Student: One phenylalanine sits in a loop just before the glycine tail of our target, the sulfur carrier protein ThiS from Bacillaceae. How does the starting nanobody meet it?

The target is: MKVTLNGESVQLPEHITFVSDVLKHYNIHEKIVVVEVNGKILSRLEHENTRLADNDRIEIVHFVGGG

The nanobody starts as: QVQLVESGGGLVQAGGSLRLSCAASGFTSSSYNTAWYRQAPGKEREWVAAILRVDGTLKYADSVKGRFTISRDNAKNTVYLQMNSLKPEDTAVYYCYVFGPDDYWGQGTQVTVSA

This is the structural model for those sequences.
Amino acid sequence: MKVTLNGESVQLPEHITFVSDVLKHYNIHEKIVVVEVNGKILSRLEHENTRLADNDRIEIVHFVGGG
Amino acid sequence: QVQLVESGGGLVQAGGSLRLSCAASGFTSSSYNTAWYRQAPGKEREWVAAILRVDGTLKYADSVKGRFTISRDNAKNTVYLQMNSLKPEDTAVYYCYVFGPDDYWGQGTQVTVSA
């Protein structure tokens, strides 16, 4: 499927179904990112329950721990 | 003894305003990303607004942009959601959610907007 990831058009492998599959594909640990799909910020549970579709807009924002 | 306590919900007429509070204890609110979610009867929970830890970036769902404002008071360890120009479709239980190294949900506060 084809999606926009952080402003760039990318082709995801056919087995990618959920947001969590995208994080796994890019080796991204969910505890250090905020994920936004189509302008909506996802809770951690929603990473596993949100199905992706063609032309979805995904933003993955790393945040810095500490003060 | 981590707690999130939402307050400020209630019944209001359409066009009115409410301010929700999410008071944190057992951790420092500014060290986490904080978001508000809502769930209307018979619907899935949906994201409303967020204040991100990284630089305090504010994000809003399209359905509330221009009407709702999220803010943080570090001295009170509290995040607010100012809701203006309320509509009947804003009726829901509103949940505070913090996430970062760990994630926590509040118990929810009911907002009811009558026509």
């Amino acid at each position: 499927m084809k999606v926009t990831l952080n402003g760039e058009s990318v082709q995801l492998p056919e087995h990618i179904t959920f947001v969590s599959d995208v994080l796994k594909h890019y080796n991204i640990h969910e505890k250090i990112v905020v994920v936004e799909v189509n302008g909506k910020i996802l809770s951690r549970l929603e990473h596993e329950n949100t199905r992706l579709a063609d032309n979805d807009r995904i933003e993955i924002v790393h945040f810095v721990g500490g003060g | 003894q981590v707690q999130l306590v939402e307050s400020g919900g209630g019944l209001v007429q359409a066009g009115g305003s409410l301010r929700l509070s999410c008071a944190a204890s057992g951790f420092t609110s500014s060290s986490y990303n904080t978001a508000w979610y809502r769930q209307a009867p018979g619907k899935e929970r949906e994201w409303v607004a967020a204040i991100l830890r990284v630089d305090g970036t504010l994000k809003y769902a399209d359905s509330v942009k221009g009407r709702f404002t999220i803010s943080r008071d570090n001295a009170k360890n509290t995040v607010y959601l100012q809701m203006n120009s309320l509509k009947p479709e804003d009726t829901a239980v509103y949940y505070c959610y913090v996430f970062g190294p760990d994630d926590y949900w509040g118990q929810g506060t009911q907002v009811t907007v009558s026509a």

Tutor: All structures and binding verdicts here come from computation, not experiment. Numbering runs sequentially along each chain, without an antibody scheme. That phenylalanine, Phe63, touches the binder's Asn33 and Val54. Nearby, the binder's CDR3 loop meets the target's Val34, Ser43 and Arg44, while framework residues Tyr37 and Trp47 lie along the target's loop around Ile41.

Student: What does Asn33Gln do in the binder's CDR1?

Tutor: The calculation disfavors it. Asn33 rests against the target's Phe63, but the variant has no reliable pose. Glutamine carries the same amide one carbon farther out, which may be awkward in these surroundings.

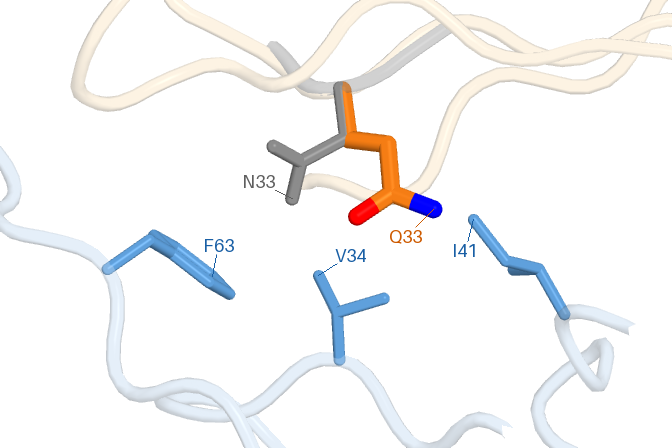
Asn33Gln overlaid on the earlier pose, with the old side chain gray, the new one orange, and target residues Val34, Ile41 and Phe63 blue. In every panel, a dashed line is a polar contact in that particular model; the text counts only contacts that most of the models share.

Student: And Tyr97Asp, in CDR3?

Tutor: It is expected to hurt. Tyr97 lies against the target's Ser43 and hydrogen-bonds to the backbone of Arg44. Aspartate yields no dependable pose, probably lacking the reach and ring surface for either job.

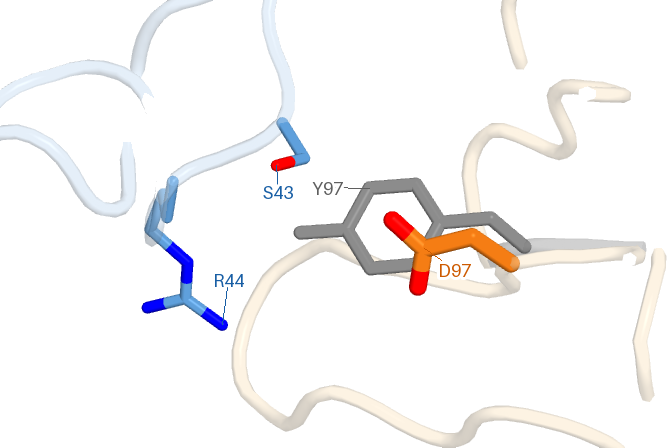
Tyr97Asp beside target residues Ser43 and Arg44.

Student: What about Tyr97Trp?

Tutor: That is also disfavored, with the placement uncertain. Tryptophan is aromatic but bulkier and has no hydroxyl, so tyrosine's particular shape and hydrogen bond seem to matter.

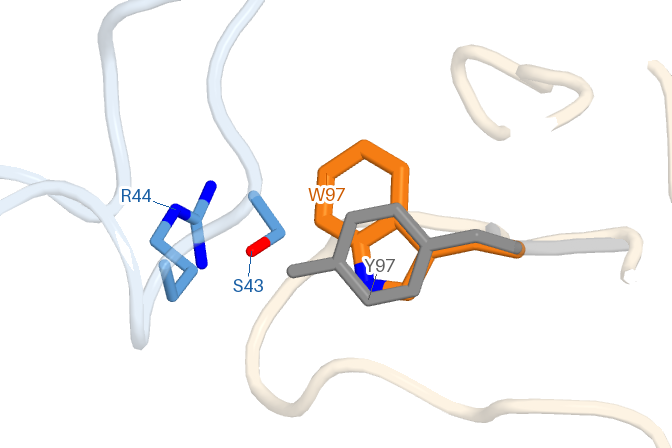
Tyr97Trp overlaid on the earlier pose, near target residues Ser43 and Arg44.

Student: How does Gly100Ala fare?

Tutor: The calculation goes against it. The backbone of Gly100 hydrogen-bonds to the target's Arg44, and with alanine no convincing pose emerges. This part of CDR3 may need glycine's compactness or backbone freedom.

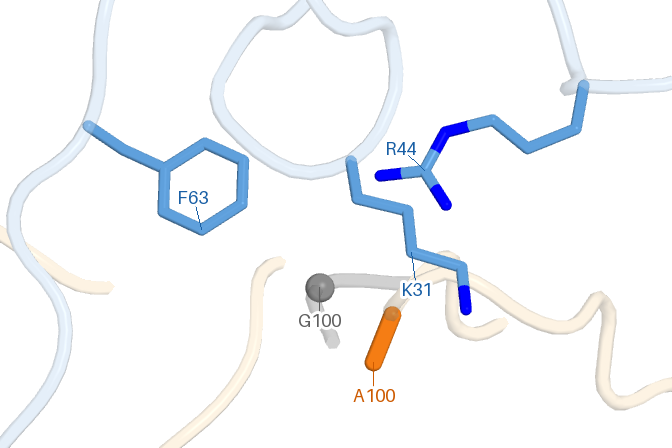
Gly100Ala overlaid on the earlier pose, among target residues Lys31, Arg44 and Phe63.

Student: Val54Leu + Pro101His?

Tutor: The pair is expected to hurt. Val54 in CDR2 contacts the target's Phe63, and Pro101 in CDR3 grazes its Lys31. The variant has no trustworthy pose, and either the larger leucine or the lost proline could be responsible.

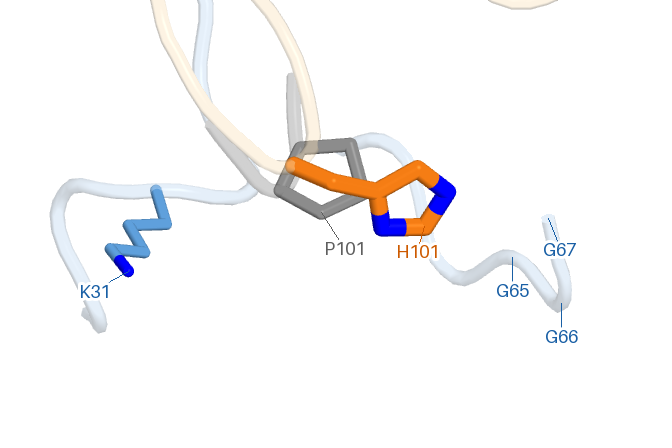
Pro101His with target residues Lys31, Gly65, Gly66 and Gly67.

Student: Tyr97Gln + Phe99Asn?

Tutor: These are disfavored together. Besides Tyr97's contacts, the binder had Phe99 pressed against the target's Val34 and Arg44. Two smaller amides leave the pose unsettled, plausibly by removing too much packing surface.

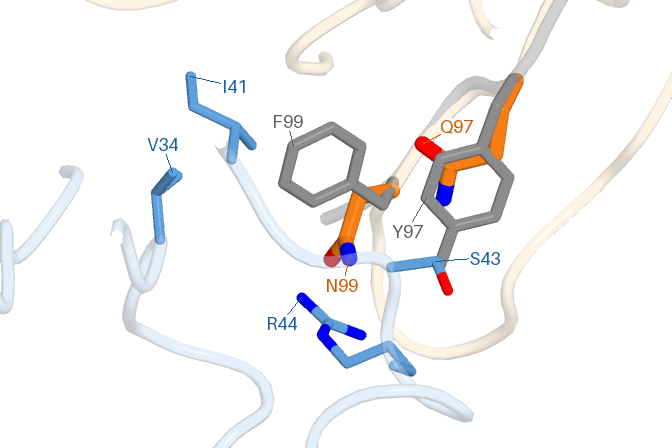
Tyr97Gln + Phe99Asn overlaid on the earlier pose, near target residues Val34, Ile41, Ser43 and Arg44.

Student: What happens with Thr34Asn in the binder's CDR1?

Tutor: It is favored and becomes the best design so far. Neither side chain touches the target consistently, so contacts don't explain the gain.

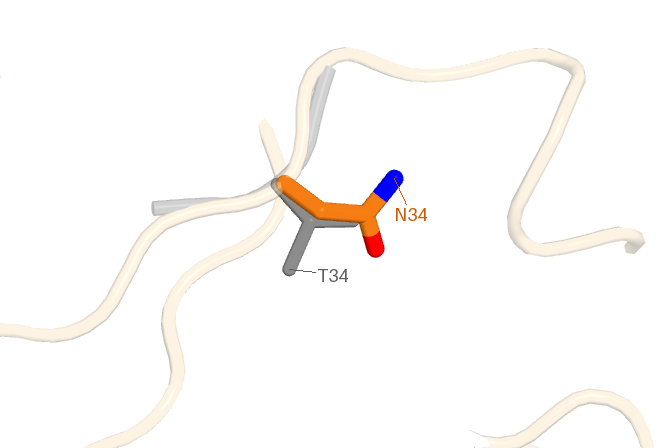
Thr34Asn, with no target residue close enough to show.

Student: On that background, Ala50Met + Asp102Ser?

Tutor: The calculation strongly disfavors them. Ala50 in CDR2 only brushes the target's Ile41, as Asp102 in CDR3 does its Lys31, yet no reliable pose remains. Methionine may crowd the interface, or serine may forfeit a useful charge attraction.

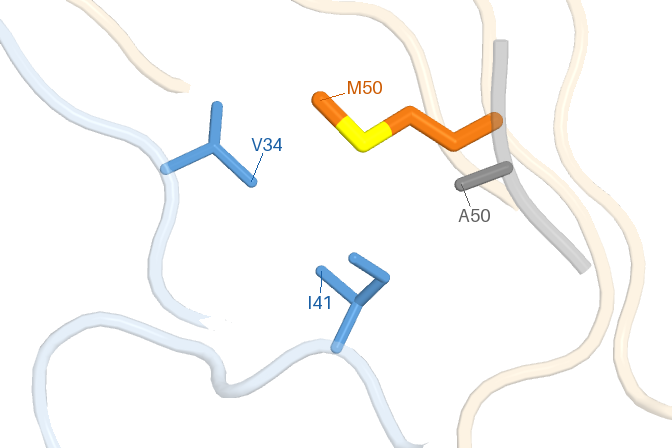
Ala50Met beside target residues Val34 and Ile41.

Student: And Asn33Gln, now alongside Asn34?

Tutor: It is expected to hurt badly. Here Asn33 sits against the target's Val34, and glutamine again leaves the placement uncertain. This background apparently doesn't accommodate the extra length either.

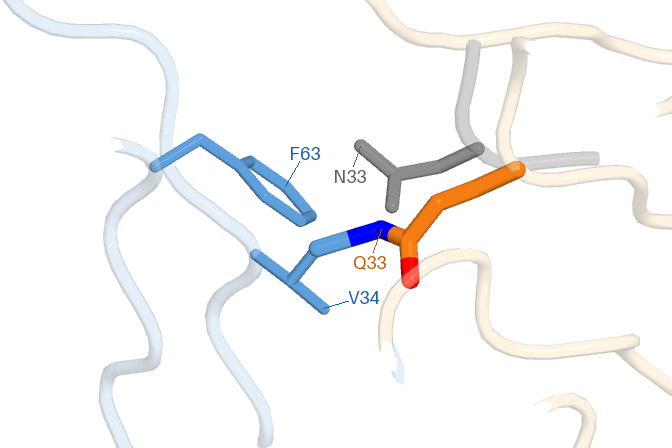
Asn33Gln near target residues Val34 and Phe63.

Student: What of Arg53Ile + Pro101Asp?

Tutor: The pair is favored, and both join the best design so far. Arg53 in CDR2 touched the target's Phe63 and Gly65 and hydrogen-bonded to the backbone of Val64. Ile53 keeps only Phe63, a natural partner for a nonpolar side chain. Where Pro101 skimmed the target's Lys31 and Phe63, Asp101 bonds to Lys31 through its own backbone, and its negative charge may suit that lysine. The binder's Asn33 loses its packing on the target's Val34. Neither mutation can be credited alone.

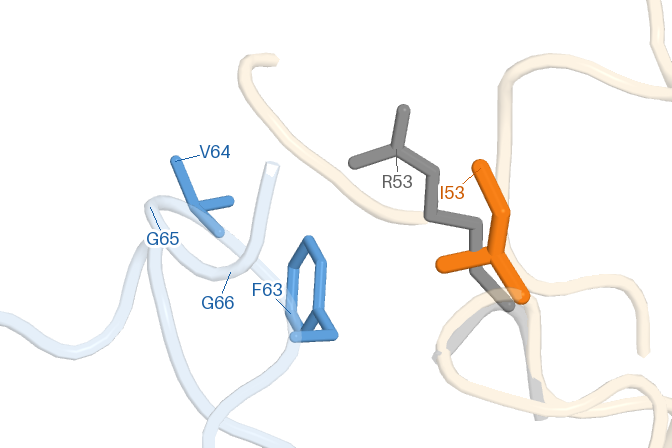
Arg53Ile with target residues Phe63, Val64, Gly65 and Gly66.

Student: How about Gly100Pro?

Tutor: It is disfavored. Proline gains packing against the target's Lys31, Ile32 and Val33, but glycine's hydrogen bond to Arg44 goes, and the backbone of the binder's Asp101 takes over that role. The binder's Phe99 trades Arg44 for Ile41, and its Tyr37 stops packing on the target's Ser43. As with alanine, I infer that the loop sits better with glycine.

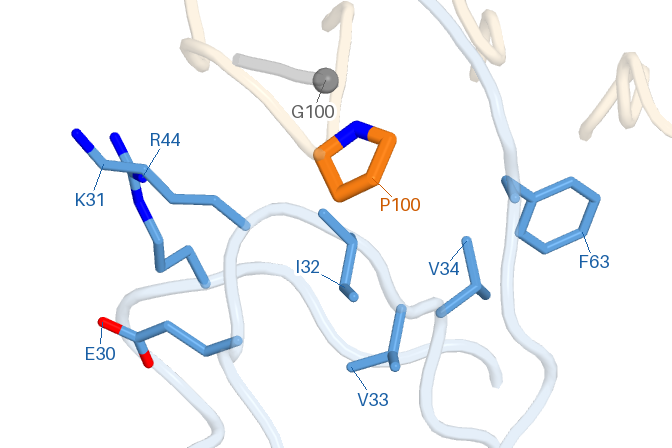
Gly100Pro among target residues Lys31, Ile32, Val33 and Arg44.

Student: Val54Met + Asp103Lys?

Tutor: Together they are expected to hurt a great deal. Val54 contacted the target's Phe63 and Asp103 its Arg44, and the variant has no credible pose. Lysine could repel that arginine, though the longer methionine may also fit poorly.

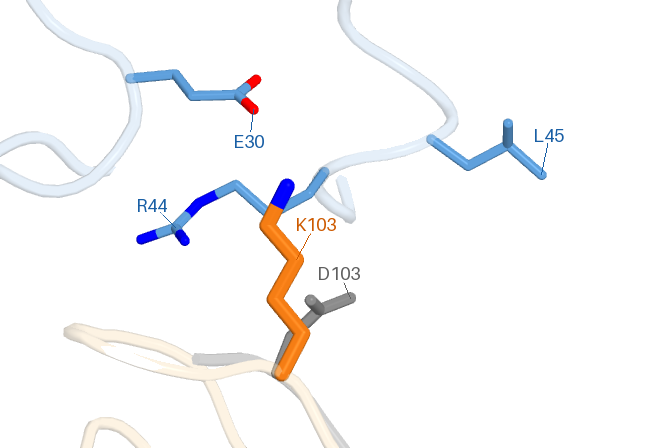
Asp103Lys overlaid on the earlier pose, near target residues Glu30, Arg44 and Leu45.

Student: What does Asp55Asn do in CDR2?

Tutor: It is expected to help, and it is carried forward. It removes a negative charge, but neither residue has a lasting target contact to account for the result.

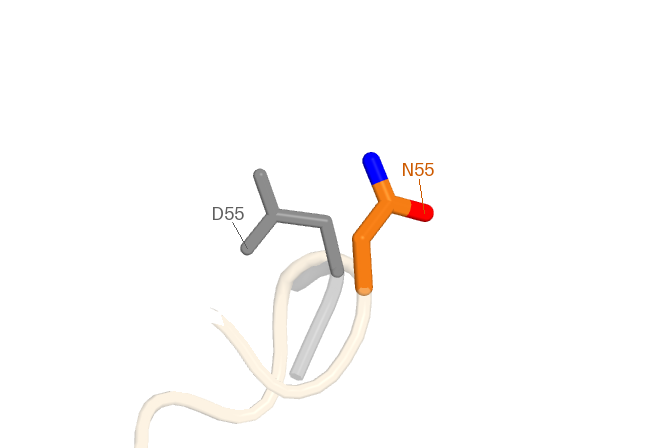
Asp55Asn, with no target residue within drawing range.

Student: And Ser31Asp, in CDR1?

Tutor: The calculation is essentially indifferent, so Ser31 stays. Neither residue engages the target steadily. The binder's Leu52 picks up a contact with the target's Ile41, without apparent benefit.

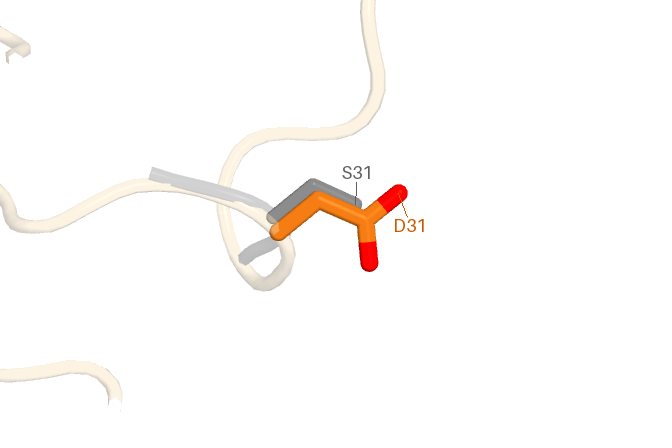
Ser31Asp, with no target residue near enough to appear.

Student: Asn33Gln + Thr57Ala?

Tutor: That combination is heavily disfavored. Asn33 now just grazes the target's Val34 and Phe63, whereas Gln33 packs against both. However, the binder's framework Trp105 loses the target's Ser43. Position 57, in CDR2, has no regular target contact before or after, so any harm from alanine would presumably be indirect.

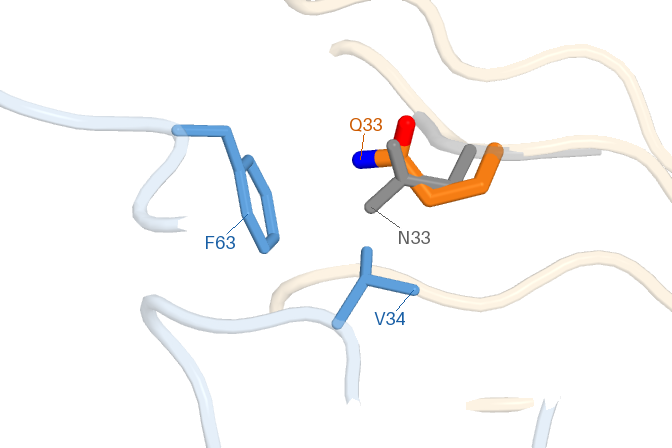
Asn33Gln beside target residues Val34 and Phe63.

Student: Asn33Gln + Gly56Asp?

Tutor: This pair is favored and becomes the best design so far. Gln33 again turns glancing contacts into packing on the target's Val34 and Phe63, this time with no loss elsewhere. Position 56, in CDR2, stays out of steady contact as either residue. Since the same glutamine packing appears in a heavily disfavored variant, it cannot explain the gain alone. Glutamine's value seems to depend on the accompanying mutations.

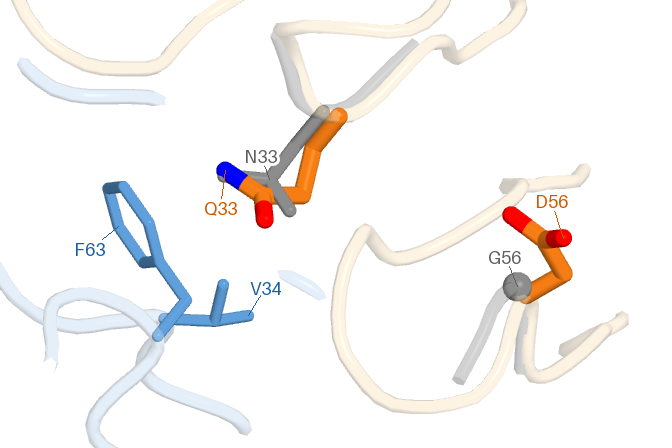
Asn33Gln + Gly56Asp, with target residues Val34 and Phe63.

Student: Which design is best overall?

Tutor: That one, carrying Asn33Gln + Thr34Asn + Arg53Ile + Asp55Asn + Gly56Asp + Pro101Asp. The calculation favors it greatly over the start, though confidence in its predicted interface is only moderate.

Its sequence is: QVQLVESGGGLVQAGGSLRLSCAASGFTSSSYQNAWYRQAPGKEREWVAAILIVNDTLKYADSVKGRFTISRDNAKNTVYLQMNSLKPEDTAVYYCYVFGDDDYWGQGTQVTVSA

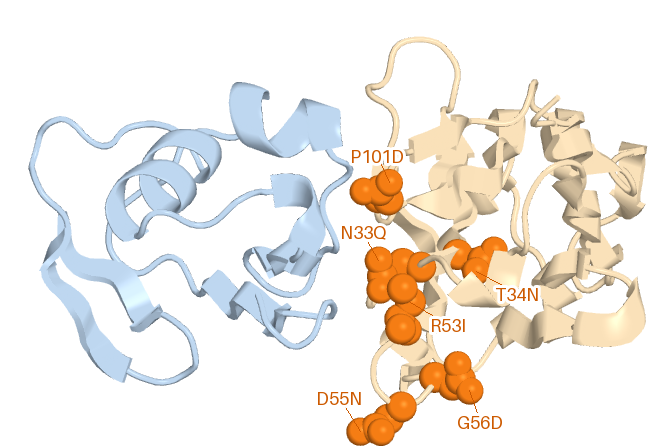
The final complex, with the target pale blue, the binder pale orange, and side chains that differ from the start as orange spheres.

Student: So what does this target want from a binder?

Tutor: The predictions favor covering its Val34 and Phe63 with uncharged side chains: the binder's Leu52, Ile53, Val54 and Phe99, plus Gln33 in a suitable background. Around the target's Ser43 and Arg44, they favor Tyr97 for packing and a hydrogen bond, Gly100 for its backbone bond, and the acidic Asp103.

The modelled interface also uses the binder's Tyr37 to bond to the backbone of the target's Ile41 and Ser43, Trp47 to cover Lys40 and Ile41, and Trp105 to meet Ser43. Salt bridges join the binder's Lys59 to the target's Glu36, and the binder's Asp102 to the target's Lys31.

The predictions argue against replacing Tyr97 or Gly100. On weaker evidence from paired mutations, they also discourage larger side chains at binder positions 50 and 54, a small polar one at 99, and losing the negative charge at 102 or 103. Asn34 and Asn55 are favored without steady target contacts, so positions outside the interface deserve attention too.